Student: My target is 3-dehydroquinate dehydratase from Chloroflexota, possibly just one domain of it, and my binder is a 78-residue helical miniprotein. These are the sequences.
Target: MMRVLLINGPNLNKLGTRKPEVYGTTTLEQVILKVRNHASARGATLVDFQSNHEGAIIDWLQEMAGGADGIVINPGGLAHYSVALRDALEDTNLPVVEIHISDPATREDFRHRFVTATAAAATVTGKGWRGYLEAVDRLAEIVERSRKQ
Starting binder: MARRDERDEPYTRADAEQVLRELGLNDEMAKDILENNLPGLYRYADEIEDPEERRAQRRFIGALRYAAEEVLRRRRRR

Co-folded model of the target and the binder:
Amino acid sequence: MMRVLLINGPNLNKLGTRKPEVYGTTTLEQVILKVRNHASARGATLVDFQSNHEGAIIDWLQEMAGGADGIVINPGGLAHYSVALRDALEDTNLPVVEIHISDPATREDFRHRFVTATAAAATVTGKGWRGYLEAVDRLAEIVERSRKQ
Amino acid sequence: MARRDERDEPYTRADAEQVLRELGLNDEMAKDILENNLPGLYRYADEIEDPEERRAQRRFIGALRYAAEEVLRRRRRR
Repeated sequence: MMRVLLINGPNLNKLGTRKPEVYGTTTLEQVILKVRNHASARGATLVDFQSNHEGAIIDWLQEMAGGADGIVINPGGLAHYSVALRDALEDTNLPVVEIHISDPATREDFRHRFVTATAAAATVTGKGWRGYLEAVDRLAEIVERSRKQ
Repeated sequence: MARRDERDEPYTRADAEQVLRELGLNDEMAKDILENNLPGLYRYADEIEDPEERRAQRRFIGALRYAAEEVLRRRRRR
């Protein structure tokens, strides 16, 4: 019944082999299967997209948002700089949950800001790939609450 | 505007090297930053009310720009 867009940004196509001591050995394909099964158990369908290109993600959002109930997004590095993606997420008028596999705690005093997070109702960090499962749960709770109003 | 002390290379280089290591910038991201996102990032920083946070964000943006330029320089040499 609920339709969820799952978006993964740059470099996440290499999940499972890229910095496995930080991101683990579970591939993006395997994560998507686990998330789809989890969403299905909650009565949600999942449509996923991954790209290394900011514009492709924005185009896909604009194409798919009208048929969706919410967004789970791991923006990768785009989170640190992509005002365009932040704006595109806001323009969908859909609830957004942002997820990061690792803890964004910088080793520097930059006051790490996720520009995209200002468009999100919640942000899940530092829980590995299982953070995607939490993100789906958070999104479902938000959608379910809005439907009971 | 910026004083020469704010442009001290040791501070800027260290920040930029960390950005380069931690964000995993690829060629597409570097192009997006340099071509599409810097003006919007500075406007985002201008909206930060706390002056210290605003300055830290501007420092990050400078480091990000340098890191993006470095990614593209390295690609041209490969």
What is this protein, and what does the binding site look like?

Tutor: It is an enzyme of the shikimate pathway, which leads to the aromatic amino acids. The site mixes greasy and charged surface. His80, Tyr81 and Val83 lie near its middle, Phe110 and Val115 offer more nonpolar surface, and Arg86, Arg107 and Arg113 bring positive charge, with Glu54, Glu108 and Asp109 as the negative counterpart. The binder covers it with three helices. Every structure and every effect we discuss was computed from interface scores; nothing was measured in a laboratory.

Student: Start with helix 3 of the binder, where Phe60 lies against the target's His80 and Phe110. Is Phe60→Tyr a substitution I'd regret ordering, binding-wise?

Tutor: No, predicted binding improves. Tyr60 keeps the ring against His80 and Phe110 and adds a hydrogen bond to His80. That polar contact may help, but binder residues Glu28 and Asn37 also gain contacts while Tyr44 loses its hydrogen bond to target Arg113, so the cause isn't certain. The template now carries Tyr60.

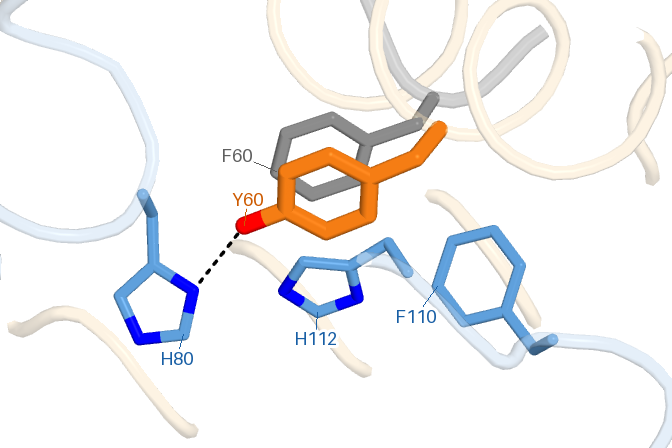
Phe60→Tyr on the binder, with the old side chain in gray, the new one in orange, and target residues His80, Phe110 and His112 in blue. Dashes in these pictures mark polar contacts in a single prediction; the description keeps to bonds found in a majority of the models.

Student: Next, a double mutant: Asp15→Glu on helix 1, by target Arg107, and Tyr44→Phe on helix 2, against target Val115. Does it give the binder better affinity than the template has?

Tutor: No, the predicted affinity is about equal. Phe44 still packs on Val115 and also reaches Arg113 and Thr118, while Glu15 rests on Phe110. Elsewhere, Asn37 gives up a hydrogen bond to target Glu54. Small gains and losses may simply cancel. The template stays as it was.

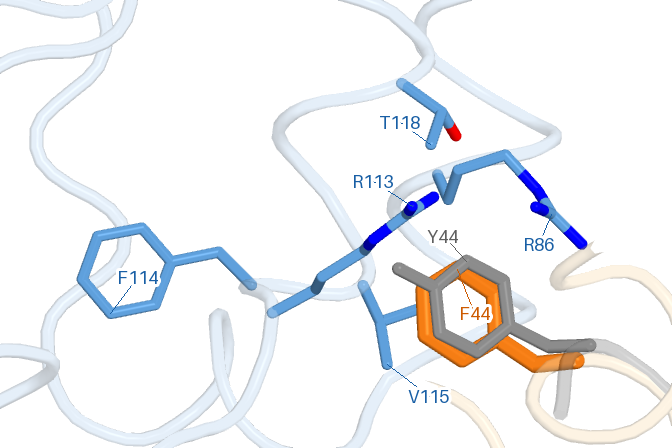
Tyr44→Phe on the binder, beside target residues Arg86, Arg113, Phe114, Val115 and Thr118.

Student: Staying on helix 2, Met29 sits on target Pro10 and Tyr81, and Gly40 is close to Val83. If you tried Met29→Glu with Gly40→Pro, what outcome for binding would you anticipate?

Tutor: A steep decline, according to the predictions. Glu29 keeps Tyr81 but loses Pro10, and neighbouring Glu28 lets go of target His53. Pro40 does pack on Val83, yet proline tends to disturb a helix, and a charged Glu is a poor swap for greasy Met. Either change could be to blame; the pair doesn't separate them. The template is unchanged.

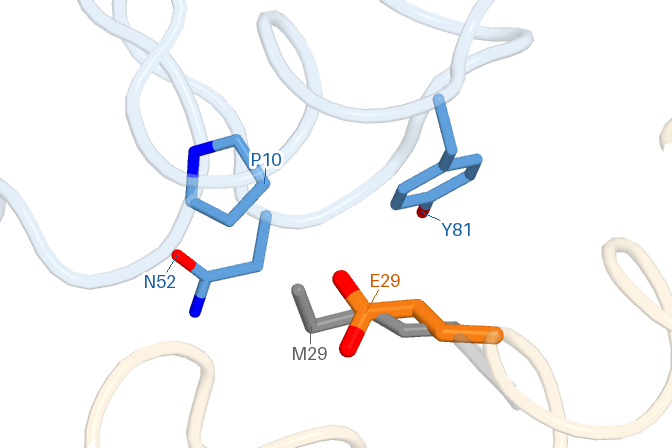
Met29→Glu on the binder, beside target residues Pro10, Asn52 and Tyr81.

Student: My supervisor wants this one checked: Gly40→Glu on helix 2, plus Ala56→Ser and Ile61→Leu on helix 3, where neither residue has a steady target contact. Is that mutant a better binder than the template?

Tutor: Yes, it's predicted to be the better binder. Glu40 now packs on Val83, and Ser56 hydrogen-bonds to the backbone of Arg111. Leu61 still touches nothing on the target. The new contacts at 40 and 56 are plausible contributors, but three substitutions arrived together, so none can claim the credit. All three join the template.

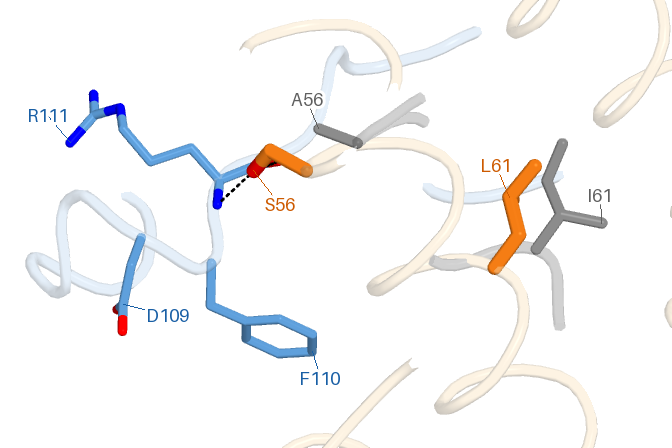
Ala56→Ser and Ile61→Leu on the binder, beside target residues Asp109, Phe110 and Arg111.

Student: Could Asp15→Glu, combined with Glu40→Gly, cost the binder some of its grip on the target? Asp15 now packs on Phe110.

Tutor: Yes, the grip is expected to loosen. Glu15 still packs on Phe110 but comes close to target Asp109, a like charge. Gly40 has no side chain to cover Val83, so that contact goes. Both shifts look unhelpful, though the mutant can't apportion the loss. The template keeps Asp15 and Glu40.

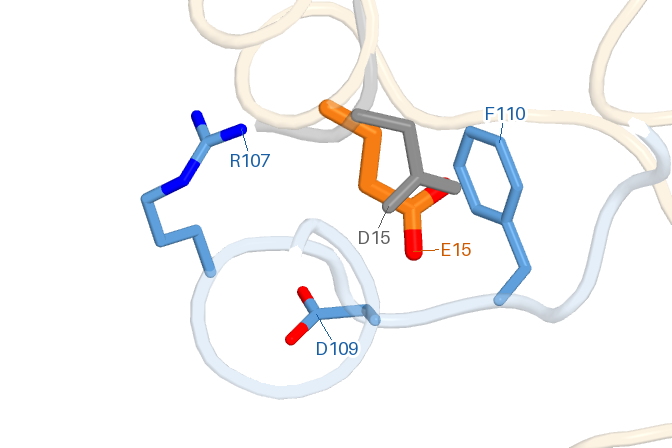
Asp15→Glu on the binder, beside target residues Arg107, Asp109 and Phe110.

Student: Back to helix 2: Leu41 packs on target Tyr81 and Val115, and Tyr44 now hydrogen-bonds to Arg86. Would I regret ordering Leu41→Ile with Tyr44→Phe?

Tutor: Not on these predictions: binding improves. Ile41 keeps Tyr81 but drops Val115. Phe44 trades the Arg86 hydrogen bond for packing on Arg113, Phe114, Val115 and Thr118, which suits a purely nonpolar ring. Still, Phe44 made no net difference in its earlier pairing, so the gain may depend on Ile41 or on the changed surroundings. The template takes both.

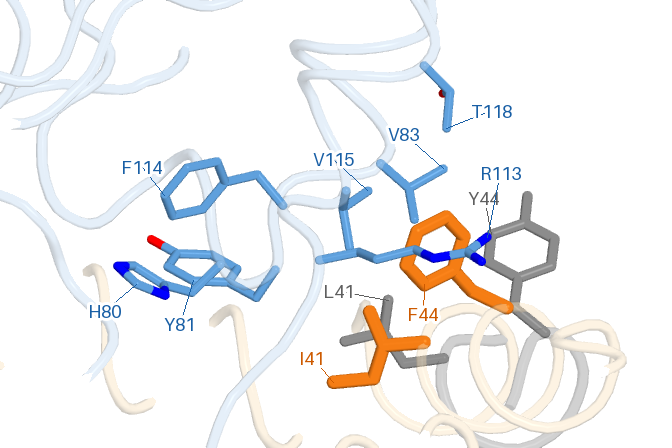
Tyr44→Phe and Leu41→Ile on the binder, beside target residues His80, Tyr81, Val83, Arg113, Phe114, Val115 and Thr118.

Student: Asp32 on helix 2 packs on Tyr81 while sitting near target Glu54. Gln57 on helix 3 packs on His112 and Arg113 and hydrogen-bonds to Arg113's backbone. Does Asp32→Tyr plus Gln57→Glu give better affinity than the template?

Tutor: No, much poorer affinity is predicted. The model no longer settles on a trustworthy way for the two proteins to dock, so there are no new contacts to compare. Tyr is far bulkier than Asp and may not fit at 32, but Gln57 changed too, and the blame can't be divided here. The template stands.

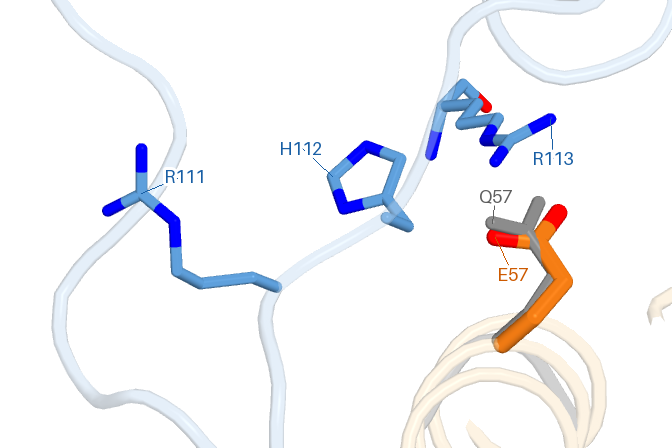
Gln57→Glu on the binder, laid onto the earlier design's pose, beside target residues Arg111, His112 and Arg113.

Student: Ala63, on helix 3, rests against target Phe110. If you tried Ala63→Asp, what would you anticipate?

Tutor: A decline in predicted binding. Asp63 has no steady contact with the target, and the disturbance spreads: binder residues Asp15 and Val19 also come off Phe110, and Asp15 loses its salt bridge with target Arg107. A charged group is probably a poor neighbour for that aromatic ring. Ala63 remains in the template.

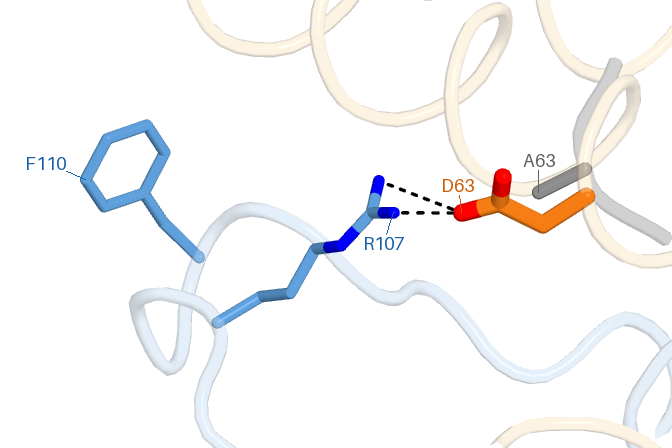
Ala63→Asp on the binder, beside target residues Arg107 and Phe110.

Student: Another query from my supervisor is a triple mutant. Glu22→Arg sits at the end of helix 1, Gly24→Phe in the loop after it, and Ser56→Ala on helix 3. In the template, 22 and 24 use their backbones to hydrogen-bond to target Arg18 and Asn11, and Ser56's side chain bonds to the backbone of residues 108 to 111. Is this a better binder?

Tutor: No, a far poorer one by prediction. The docking can't be modelled with confidence, so the individual contacts are unreadable. One reasonable suspicion is crowding, since Phe puts a large side chain where Gly had none, but the other two substitutions are not cleared by this result. None is adopted.

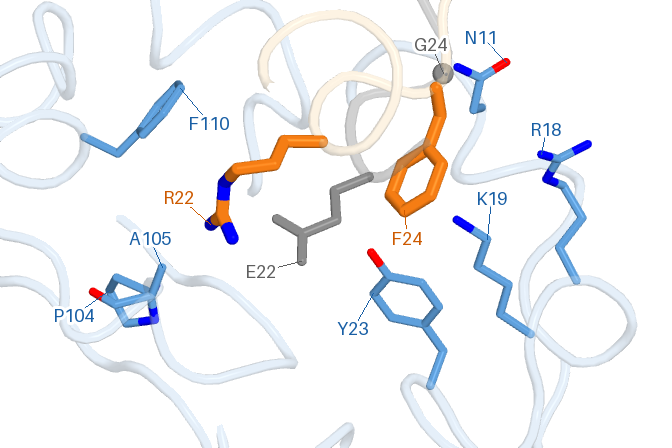
Glu22→Arg and Gly24→Phe on the binder, beside target residues Asn11, Arg18, Lys19, Tyr23, Pro104, Ala105 and Phe110.

Student: What about Ile33→Gln, Glu40→Leu and Leu64→Ile? Ile33 packs on Tyr81, Glu40 covers Val83 and forms a salt bridge with target Arg86, and Leu64, on helix 3, only grazes His80 and Tyr81. Could they cost the binder some grip?

Tutor: Yes, a great deal, as modelled. Again no reliable docked arrangement emerges. Leu40 cannot pair with Arg86's charge, and Gln33 puts a polar group where a greasy one met Tyr81. Either could matter, and the combination doesn't say which. The template is untouched.

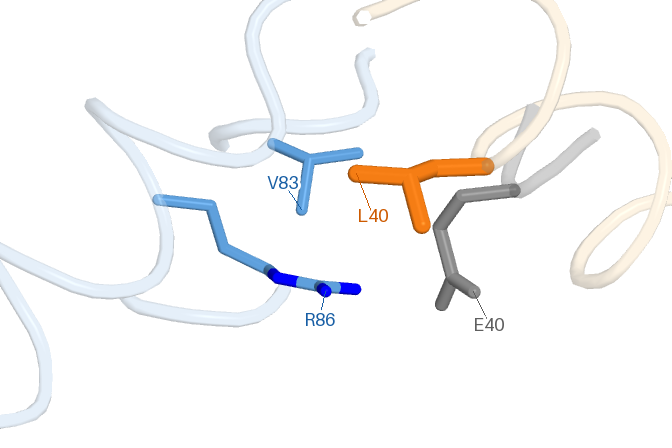
Glu40→Leu on the binder, laid onto the earlier design's pose, beside target residues Val83 and Arg86.

Student: Now Gln57 by itself. Is Gln57→Leu something I'd regret ordering?

Tutor: Probably; predicted binding gets much worse, and the docked pose is lost. With a single substitution, the effect belongs to position 57. Leu is similar in size but cannot make the hydrogen bond to Arg113's backbone, which is the likeliest reason. Gln57 stays.

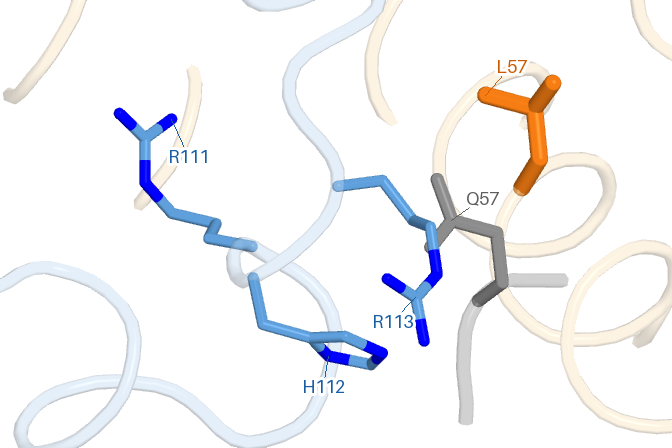
Gln57→Leu on the binder, beside target residues Arg111, His112 and Arg113.

Student: And Ser56 by itself, with its hydrogen bonds to the backbone of Glu108, Asp109, Phe110 and Arg111? Does Ser56→Ala improve affinity over the template?

Tutor: No, about equal affinity is predicted. Ala56 loses every one of those hydrogen bonds yet still packs on Asp109 and Phe110. The bonds apparently add little to the overall prediction, and a small side chain is enough here. The template keeps Ser56.

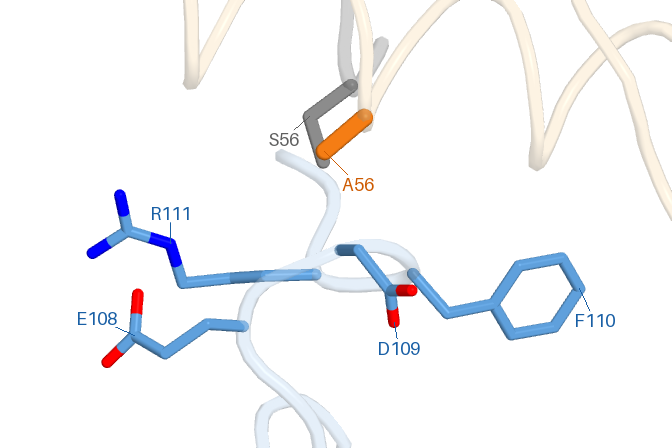
Ser56→Ala on the binder, beside target residues Glu108, Asp109, Phe110 and Arg111.

Student: Glu53, also on helix 3, forms a salt bridge with target Arg113. If you shortened it with Glu53→Asp, what would you anticipate?

Tutor: A decline in predicted binding. Asp53 has the same charge on a shorter side chain; it loses Arg113 and only brushes His112. Asp15's salt bridge with Arg107 disappears too, along with the packing of Asp15 and Val19 on Phe110. Reach seems to matter at 53, so Glu stays.

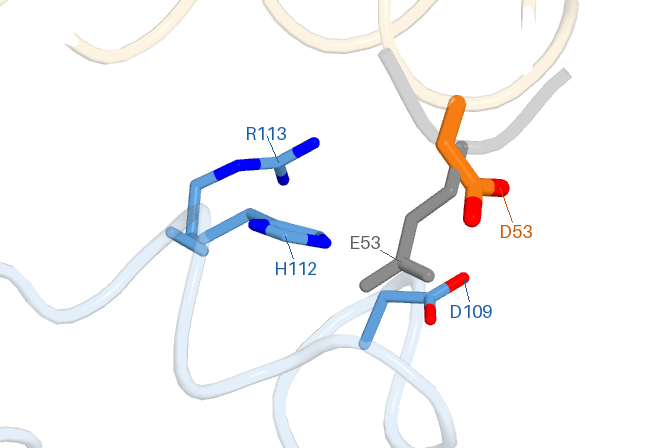
Glu53→Asp on the binder, beside target residues Asp109, His112 and Arg113.

Student: My supervisor asks about going back at position 60. Tyr60 hydrogen-bonds to His80 and packs on His80, Phe110 and His112. Is the Tyr60→Phe mutant better than the template?

Tutor: No, they're predicted to be on par. Phe60 loses the hydrogen bond but keeps all the packing. So the ring seems to do most of the work in this context, and the hydroxyl's benefit, if it was the source of the earlier gain, no longer shows. Tyr60 stays in the template.

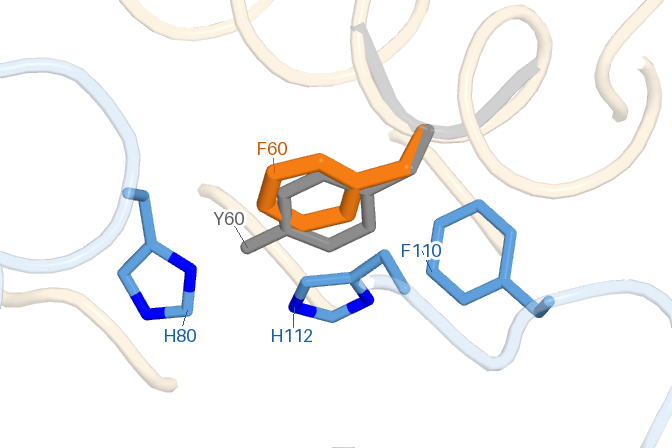
Tyr60→Phe on the binder, beside target residues His80, Phe110 and His112.

Student: Could Tyr60→Met, together with Asp15→Glu and Ile33→Val, loosen the grip?

Tutor: Yes, it is expected to. Met60 touches only His112, having lost His80 and Phe110. Glu15 loses the salt bridge with Arg107, while Val33 still packs on Tyr81. Losing the aromatic ring is a likely factor, but position 15 changed as well, so the share of each is open. The template doesn't change.

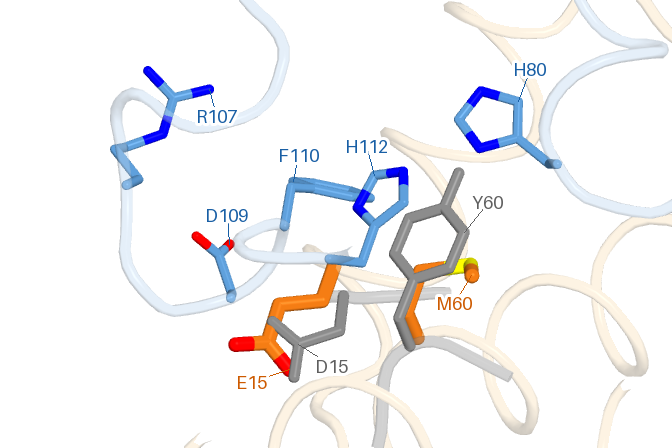
Tyr60→Met and Asp15→Glu on the binder, beside target residues His80, Arg107, Asp109, Phe110 and His112.

Student: Asp32 sits near Glu54 and packs on Tyr81. Would I regret ordering Asp32→Glu?

Tutor: Not really; predicted binding is unchanged. Glu32 gains a hydrogen bond to Tyr81 and packs on Glu54 as well, but it remains beside that like charge, which may offset the gain. Asp32 is retained.

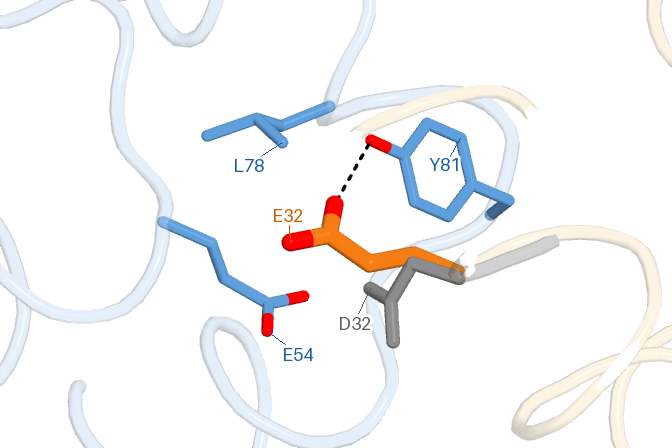
Asp32→Glu on the binder, beside target residues Glu54, Leu78 and Tyr81.

Student: Does the triple mutant Asp15→Glu, Glu22→Asp, Ser56→Ala have better affinity than the template?

Tutor: No, poorer affinity is predicted. Glu15 loses both Arg107 and Phe110. Asp22 keeps its backbone bond to Arg18 and even gains a salt bridge with target Lys19. Ser56→Ala was neutral alone, so suspicion shifts to position 15, without proof. The template holds.

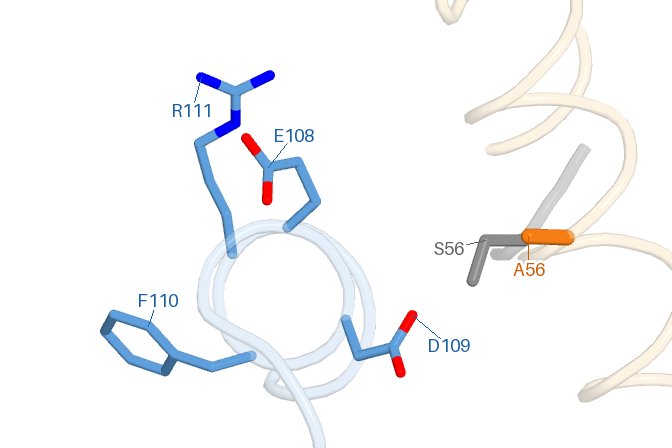
Ser56→Ala on the binder, beside target residues Glu108, Asp109, Phe110 and Arg111.

Student: Then Glu22→Tyr with Asn26→Tyr, the latter in the loop between helices 1 and 2, near target Asn52. What would you anticipate?

Tutor: A large decline in predicted binding, which the new contacts don't explain. Tyr22 packs on Pro104, and Tyr26 packs on Pro10 and Asn52 and bonds to Asn52's backbone. Meanwhile, Leu23 loses its backbone bond to Asn11, Glu40 its salt bridge with Arg86, and Phe44 its packing on Phe114. Perhaps the bulky rings shift the binder. Neither is adopted.

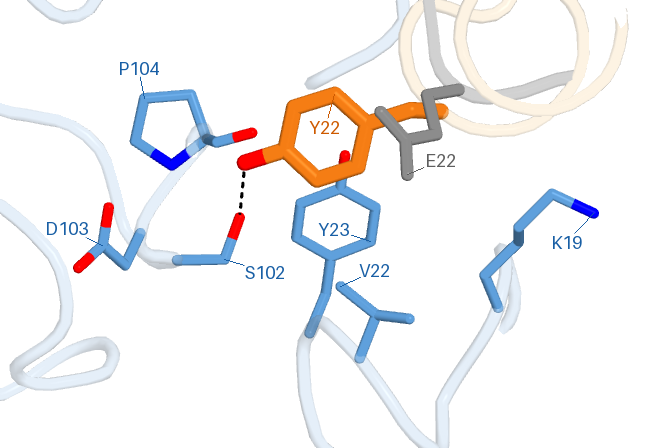
Glu22→Tyr on the binder, beside target residues Lys19, Val22, Tyr23, Ser102, Asp103 and Pro104.

Student: That ends my list. Which design comes out best?

Tutor: The template that has stood since Leu41→Ile and Tyr44→Phe. It differs from the start by those two plus Phe60→Tyr, Gly40→Glu, Ala56→Ser and Ile61→Leu, and is predicted to bind far better than the starting design.
Final binder: MARRDERDEPYTRADAEQVLRELGLNDEMAKDILENNLPEIYRFADEIEDPEERRSQRRYLGALRYAAEEVLRRRRRR

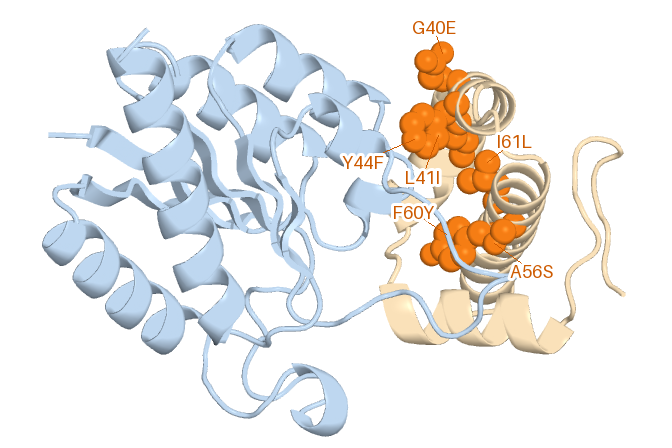
The whole final complex, with the target in pale blue, the binder in pale orange, and the side chains that differ from the start as orange spheres.

Student: So what does this target want from a binder?

Tutor: The predictions favor an aromatic ring at 60, against His80 and Phe110; Tyr and Phe serve about equally in the final context. They favor Gln at 57, where Leu alone was very costly, and Glu at 53, long enough to reach Arg113. Position 63 wants something small and uncharged beside Phe110, and 56 accepts Ser or Ala.

On helix 2, greasy residues at 29, 33 and 41 cover Tyr81, and Phe44 lies along Arg113 to Thr118. Glu40 can serve both Val83 and Arg86. Those preferences rest largely on combined substitutions, so hold them more loosely. At 32, Asp and Glu look equivalent.

On helix 1, Asp15 can pair with Arg107. Glu there never helped: it was neutral once and otherwise appeared in mutants that declined, always with company. What to avoid, then, is charge against Phe110, loss of the polar group at 57, and, more tentatively, bulky additions around 22 to 26 or proline within helix 2. Whether any of these designs truly binds is still unknown.